Q: How should a binder treat an arginine that sits among greasy side chains? The target here is a transcriptional regulator of the AraC family, from Hymenobacter roseosalivarius, and the binder is a 63-residue minibinder made of three helices.

Target sequence: MADNAHLTNTPELTGTLERLIHLSQETHASKDVLASFTLQELLIRLMQTQARQLIFHNYAQHLSTHRFAHVVQYIKHHLTEQITVEKLSELACMSKATFFRLFKREFGLTPVEYVIQERLAEAKRLLRNPLTTVADVCFRAGFNNTNYFQSLIKKYEGITPGLYKKRCW

Starting binder: MSDKEKRKERLREFFEEIRKKHKDSIVKAVYELAKDEFGIEDDPEEIEELLEIIFDLIVELID

The two are predicted to dock like this:
Amino acid sequence: MADNAHLTNTPELTGTLERLIHLSQETHASKDVLASFTLQELLIRLMQTQARQLIFHNYAQHLSTHRFAHVVQYIKHHLTEQITVEKLSELACMSKATFFRLFKREFGLTPVEYVIQERLAEAKRLLRNPLTTVADVCFRAGFNNTNYFQSLIKKYEGITPGLYKKRCW
Amino acid sequence: MSDKEKRKERLREFFEEIRKKHKDSIVKAVYELAKDEFGIEDDPEEIEELLEIIFDLIVELID
């Protein structure tokens, strides 16, 4: 919020804000009702200034981050389970079509590609443990086919999982 | 915490008090103001998130 100094300082906006501050310090029974009306007036006056654009930008960014936080946490905690677009879109409170569009815009990946990347990240973490086998890592990261897992690691890392594990030593 | 941060916290508490006591009217007013400007759906959770952003901005204007 470092750029709030550019907000228009109109007498109407300033006066409404000062009334709201004064109401916060009052102790009479009507204070809460008056504060509600004054707050609604303040909202209207903010929309008449440059603050509208700042509010919209912060809201759009907050909405994107908040909605997908539940999706990202669900994916990370359910890697070994089947993860469907239907479930992810429900967590995001969106239709499937909207979820695909906004998710790809935010992450640069489809939801399926994102799940694969999360599973690969977990597999690489597990491969650093000298006591794990490649087969154990594959299934613990949420893959169900070791040949597919090995081809994916080689595709993205350029080497096999066994060699990857060796290089961490 | 600075005196400035303590003042902001008290103001946030005041906004929360108003919101709890007048939730339906404040949510409706925000929706009517924002539906055409921001393309917001009539979803109370989205409207409350927008309201939090607006309260944060108002608190920063006190400076």

A: That arginine is target R52, close to M47, I55 and F56 on a mostly helical, mostly nonpolar surface. The starting binder meets it with E37, a salt bridge at the edge of a greasy core: binder L33, F38, I54 and I58 cover target residues such as L43, M47, I55 and L46. At the other end, binder K21 pairs with target D32. All of this, shapes and outcomes alike, comes from a structure prediction model; no assay has tested any of it.

Q: Take E37H first, on helix 2 of the binder. What happens to the design?

A: Predicted binding is unchanged, so the parent stays as it is. E37 forms a salt bridge with target R52; H37 only rests against it. Histidine is mostly uncharged at neutral pH, so the charge pairing is probably lost, apparently at little cost.

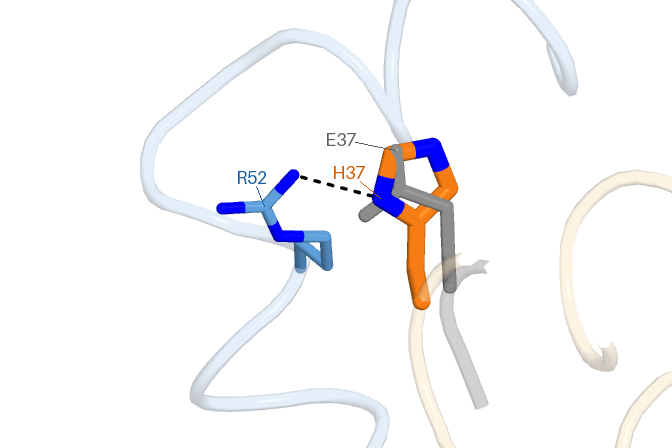
E37H beside target R52, with the old side chain gray, the new one orange and the target residue blue. These views use one predicted model apiece and draw its polar contacts as dashes; only those that persist from model to model count as bonds in the text.

Q: The next substitution is L33A, also on helix 2. Does the design gain or lose?

A: Neither: predicted binding stays level, and L33 remains in the parent. L33 touches target L43 and I44, while the much smaller A33 keeps only I44. Binder V30 picks up L43 in the model, which may help offset the lost bulk.

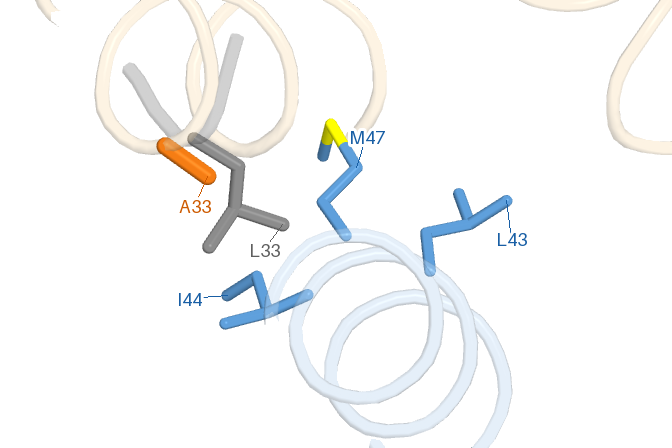
L33A with target L43, I44 and M47.

Q: What does I54L do, on helix 3?

A: It leaves predicted binding unchanged, and the parent keeps I54. The isoleucine lies against target L43 and I55; L54 reaches those two plus L46 and M47. More contacts bring no clear predicted gain here, and the contacts don't explain why.

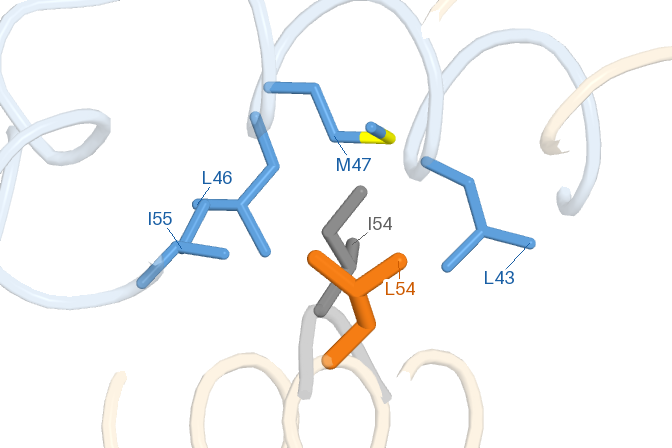
I54L with target L43, L46, M47 and I55.

Q: And L50I, one turn earlier on the same helix?

A: There is no real change in predicted binding, so L50 stays. Both side chains sit against the ring of target Y59. They are equally nonpolar and the same size, which probably makes them interchangeable here.

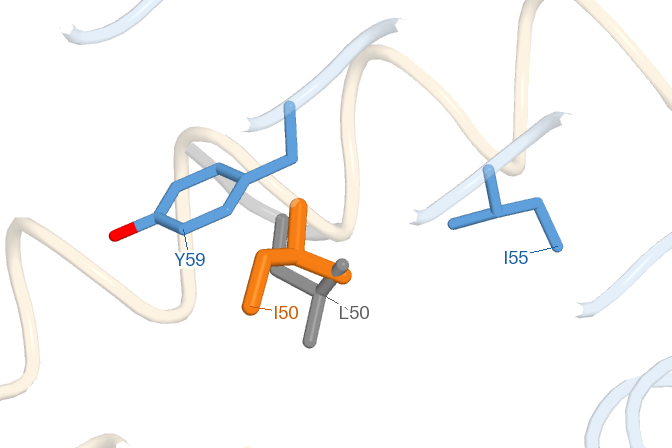
L50I with target I55 and Y59.

Q: I18Y puts an aromatic ring on helix 1. How does that design compare?

A: It comes out even with the parent in predicted binding, and I18 is retained. I18 touches target A35 and S36; Y18 instead meets D32 and L39. Nearby, binder F14 loses its contact with target L20. The larger ring seems to trade one set of neighbours for another.

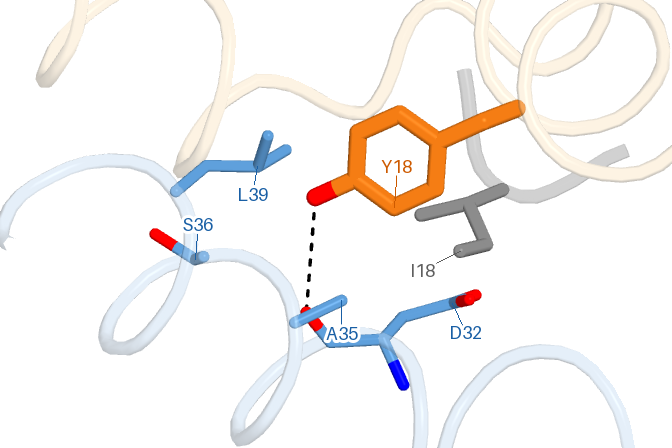
I18Y with target D32, A35, S36 and L39, the old binder laid onto the new pose.

Q: R10E reverses a charge on helix 1. What follows?

A: Predicted binding is unchanged, and the parent keeps R10. Neither side chain has a steady contact with the target, so the reversal probably has little to act on.

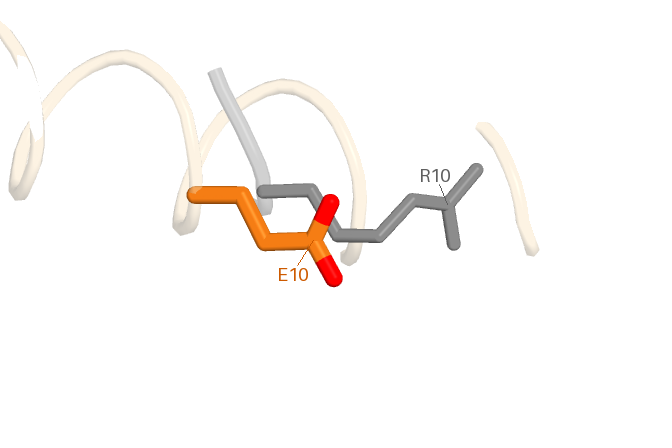
R10E, with no target residue close enough to be drawn.

Q: Back on helix 3, I54M tries a different side chain at position 54. What is the outcome?

A: Predicted binding is improved, and M54 joins the parent. I54 touches target L43 and I55; M54 touches L43, L46, M47 and I55. That is the same set L54 reaches without a gain, so the contact list alone can't account for the difference.

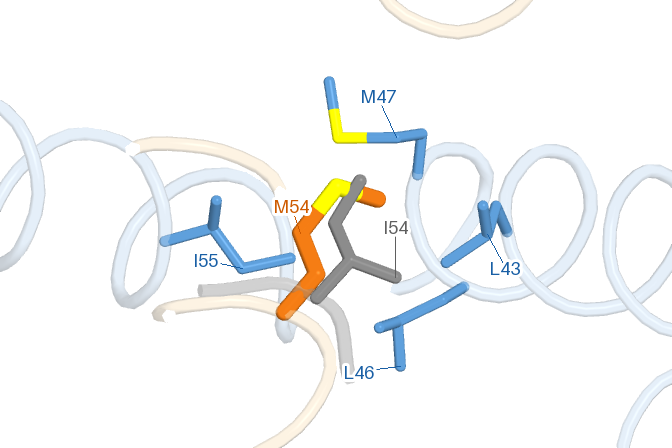
I54M with target L43, L46, M47 and I55.

Q: With M54 in the parent, H22N changes the loop after helix 1. How does it do?

A: Predicted binding holds steady, and H22 stays. The histidine side chain hydrogen-bonds to the backbone of target D32 and lies against V33 and S36. N22 keeps only S36. Losing that hydrogen bond seems to cost little, though binder I58 also gains a contact with target L17.

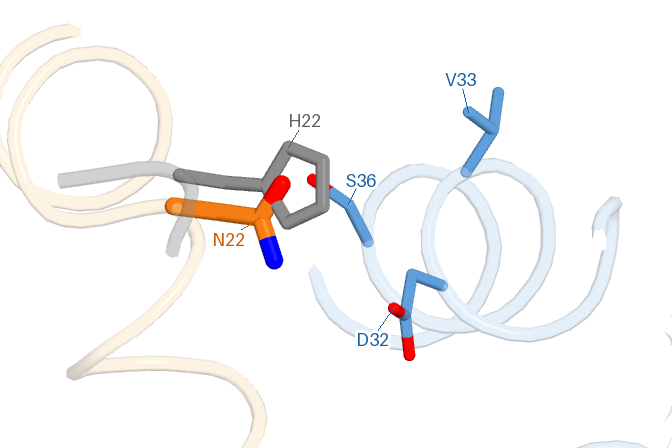
H22N with target D32, V33 and S36.

Q: L50F returns to position 50 with a larger, aromatic side chain. Is that better or worse?

A: Worse: the substitution is predicted to diminish binding, and L50 remains. F50 keeps target Y59 and adds I55, but binder I18 loses L39 and binder L51 loses L43. The extra bulk may disturb the fit around it, in contrast to the same-sized isoleucine.

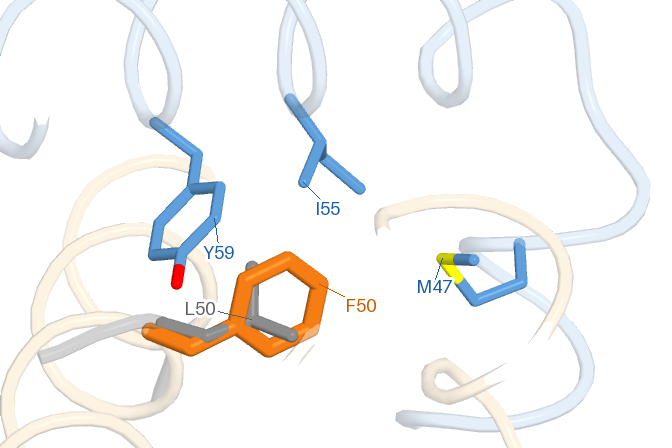
L50F with target M47, I55 and Y59.

Q: D63E lengthens an acidic side chain at the binder's last residue. Does it matter?

A: Not noticeably; predicted binding is unchanged and D63 stays. Neither version touches the target steadily, and the charge is the same.

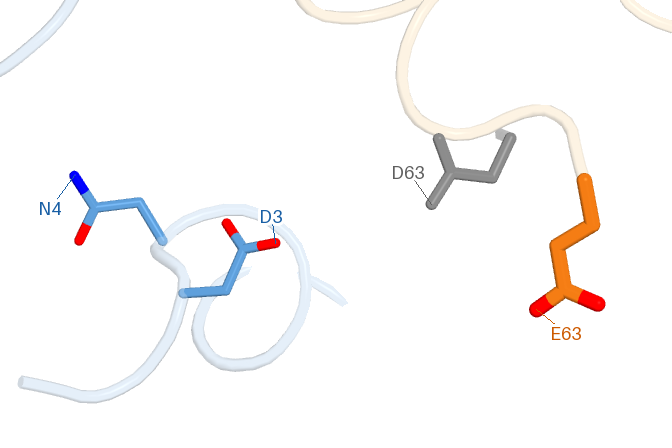
D63E with target D3 and N4.

Q: E37N brings a neutral amide to the position facing target R52. What does the design show?

A: A predicted gain in binding, so N37 enters the parent alongside M54. The salt bridge from E37 gives way to hydrogen bonds with target R52, one set from the N37 side chain and one from its backbone, plus direct contact. A polar, uncharged side chain may suit this spot better than a charged one. Other contacts shift too: binder D42 gains a hydrogen bond to target Y59 as binder E46 loses one.

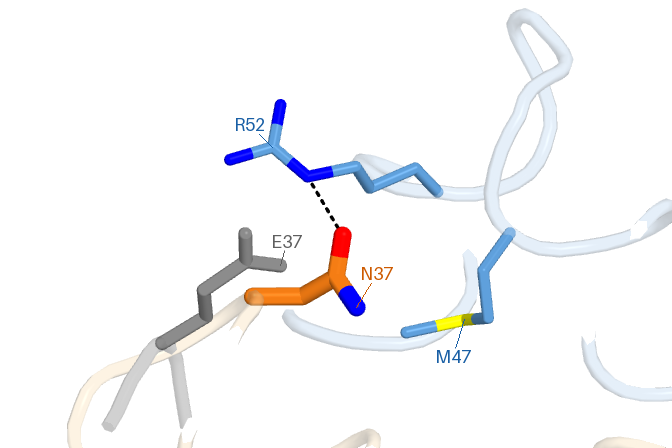
E37N with target M47 and R52.

Q: On that parent, I18T shortens the helix 1 side chain and makes it more polar. What results?

A: Predicted binding is reduced, and I18 is kept. Both I18 and T18 touch target A35, S36 and L39, so the loss doesn't show at the position itself. Threonine is less greasy, which may weaken those contacts; binder F15 also loses L39.

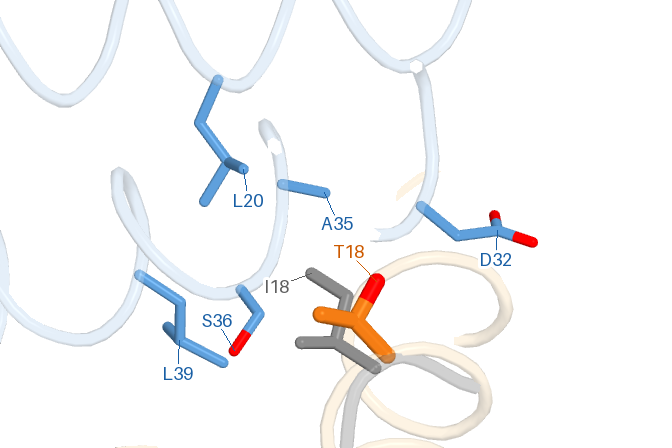
I18T with target L20, D32, A35, S36 and L39.

Q: N37T keeps a small polar side chain opposite target R52. Is that enough?

A: It is not: the model gives a large predicted loss, and N37 stays. T37 touches target M47 and R52 but has neither of the hydrogen bonds to R52 seen with N37. Their absence may contribute, so being polar doesn't appear sufficient on its own.

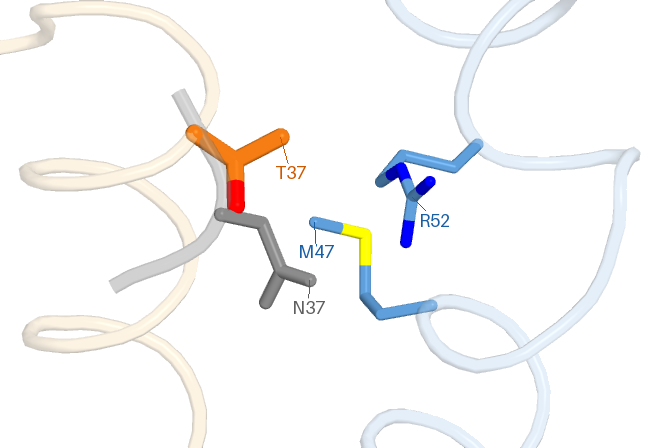
N37T with target M47 and R52.

Q: What about I18F, an aromatic side chain at position 18 without tyrosine's hydroxyl?

A: This one is predicted to diminish binding, so I18 stays in place. F18 touches the same target residues as I18: A35, S36 and L39. Around it, binder F14 loses K31, F15 loses L39 and K21 loses its packing against D32. Since I18Y is neutral on the earlier parent, ring size alone doesn't explain the result.

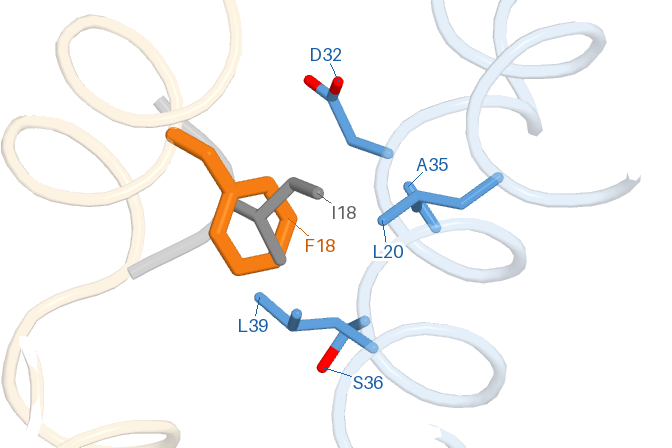
I18F with target L20, D32, A35, S36 and L39.

Q: L33M swaps one nonpolar side chain for another on helix 2. How does it rank?

A: Far below the parent, with a large predicted loss, so L33 is kept. In this parent L33 touches target L43, I44 and M47; M33 loses L43. Yet L33A also lacks L43 and is neutral on the starting design, so that missing contact can't be the full explanation.

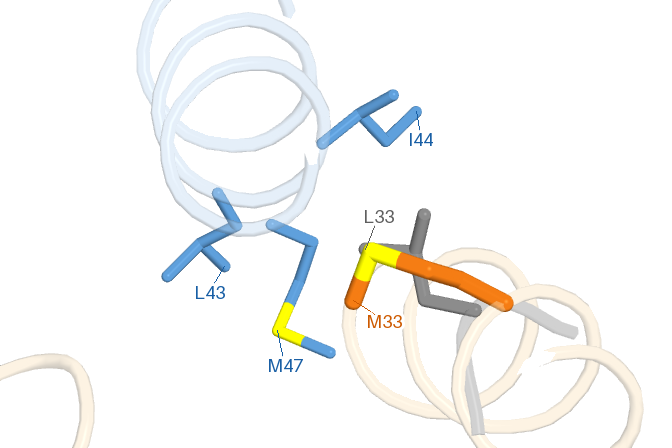
L33M with target L43, I44 and M47.

Q: F15M replaces an aromatic ring on helix 1 with a flexible chain. Where does that leave the design?

A: Ahead of the parent: predicted binding is improved, and M15 joins M54 and N37. F15 and M15 both touch target L20 and L39, so the direct contacts don't explain the gain. Elsewhere, binder L11 gains L20 and the backbone of E46 hydrogen-bonds to target Y59, while H22 loses its packing against D32 and V33.

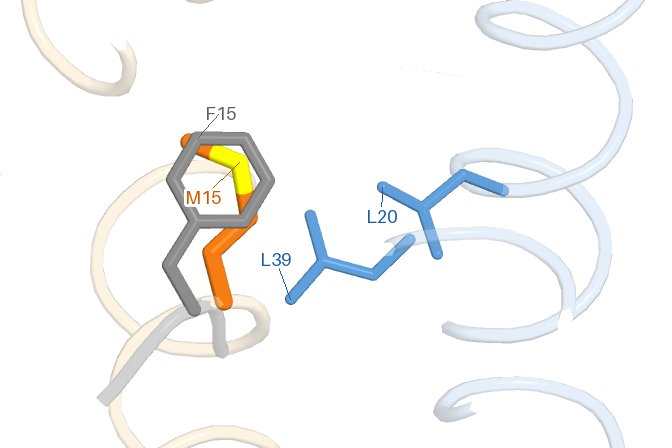
F15M with target L20 and L39.

Q: E49S removes a negative charge from helix 3. Any effect?

A: Predicted binding is unchanged, and E49 stays. E49 lies against target H62; the shorter S49 still does, and adds a hydrogen bond. That extra bond brings no visible predicted benefit.

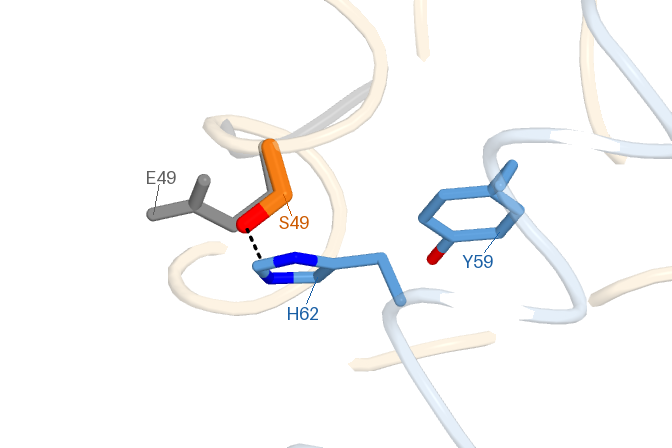
E49S with target Y59 and H62.

Q: Finally, N37L puts a greasy side chain opposite target R52. How does it compare?

A: It lowers predicted binding, so N37 remains. In the current parent N37 rests against R52, its earlier hydrogen bonds no longer steady, and L37 does the same. Leucine can't hydrogen-bond through its side chain, which may make it a poorer partner for a charged arginine. Binder L33 also loses L43 and I44.

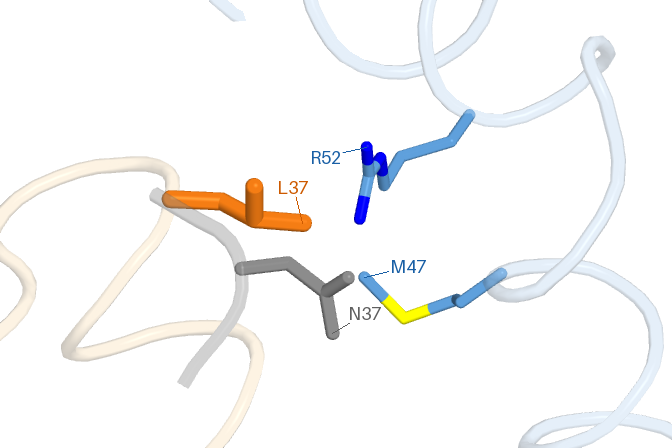
N37L with target M47 and R52, the old binder laid onto the new pose.

Q: Which design is best overall, and how far has it come?

A: The best is the parent carrying F15M, E37N and I54M, with a large predicted gain in binding over the starting design.

Final binder: MSDKEKRKERLREFMEEIRKKHKDSIVKAVYELAKDNFGIEDDPEEIEELLEIMFDLIVELID

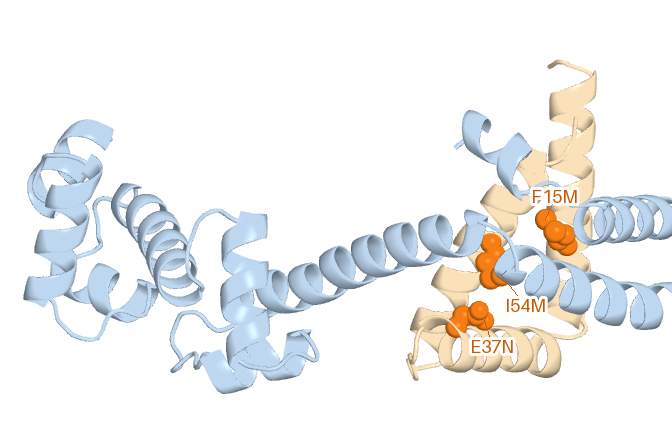
The whole final complex, target pale blue and binder pale orange, with the side chains that differ from the start as orange spheres.

Q: So what does this target want from a binder?

A: The predictions favor a nonpolar core with polar contacts at its edges. Binder position 54 sits over target L43, L46, M47 and I55, and methionine does best there. Methionine also beats phenylalanine at 15, against L20 and L39, but it is no universal answer: at 33, by L43, I44 and M47, it does badly and leucine is the safer choice.

Opposite target R52, position 37 favors asparagine. Glutamate and histidine are about equal to each other, and threonine and leucine fall behind asparagine. At 18, by A35, S36 and L39, isoleucine is the safe choice; threonine and phenylalanine are predicted to do worse, while tyrosine is neutral on the starting design. At 50, against Y59, leucine or isoleucine fits and phenylalanine is best avoided.

Positions 22 and 49 tolerate the single changes tried, as do 10 and 63, which lack steady target contacts. K21 facing D32 is never varied, so its worth is untested even in the model. Counting contacts is a weak guide throughout: several designs with the same or more contacts at the changed position gain nothing, or lose.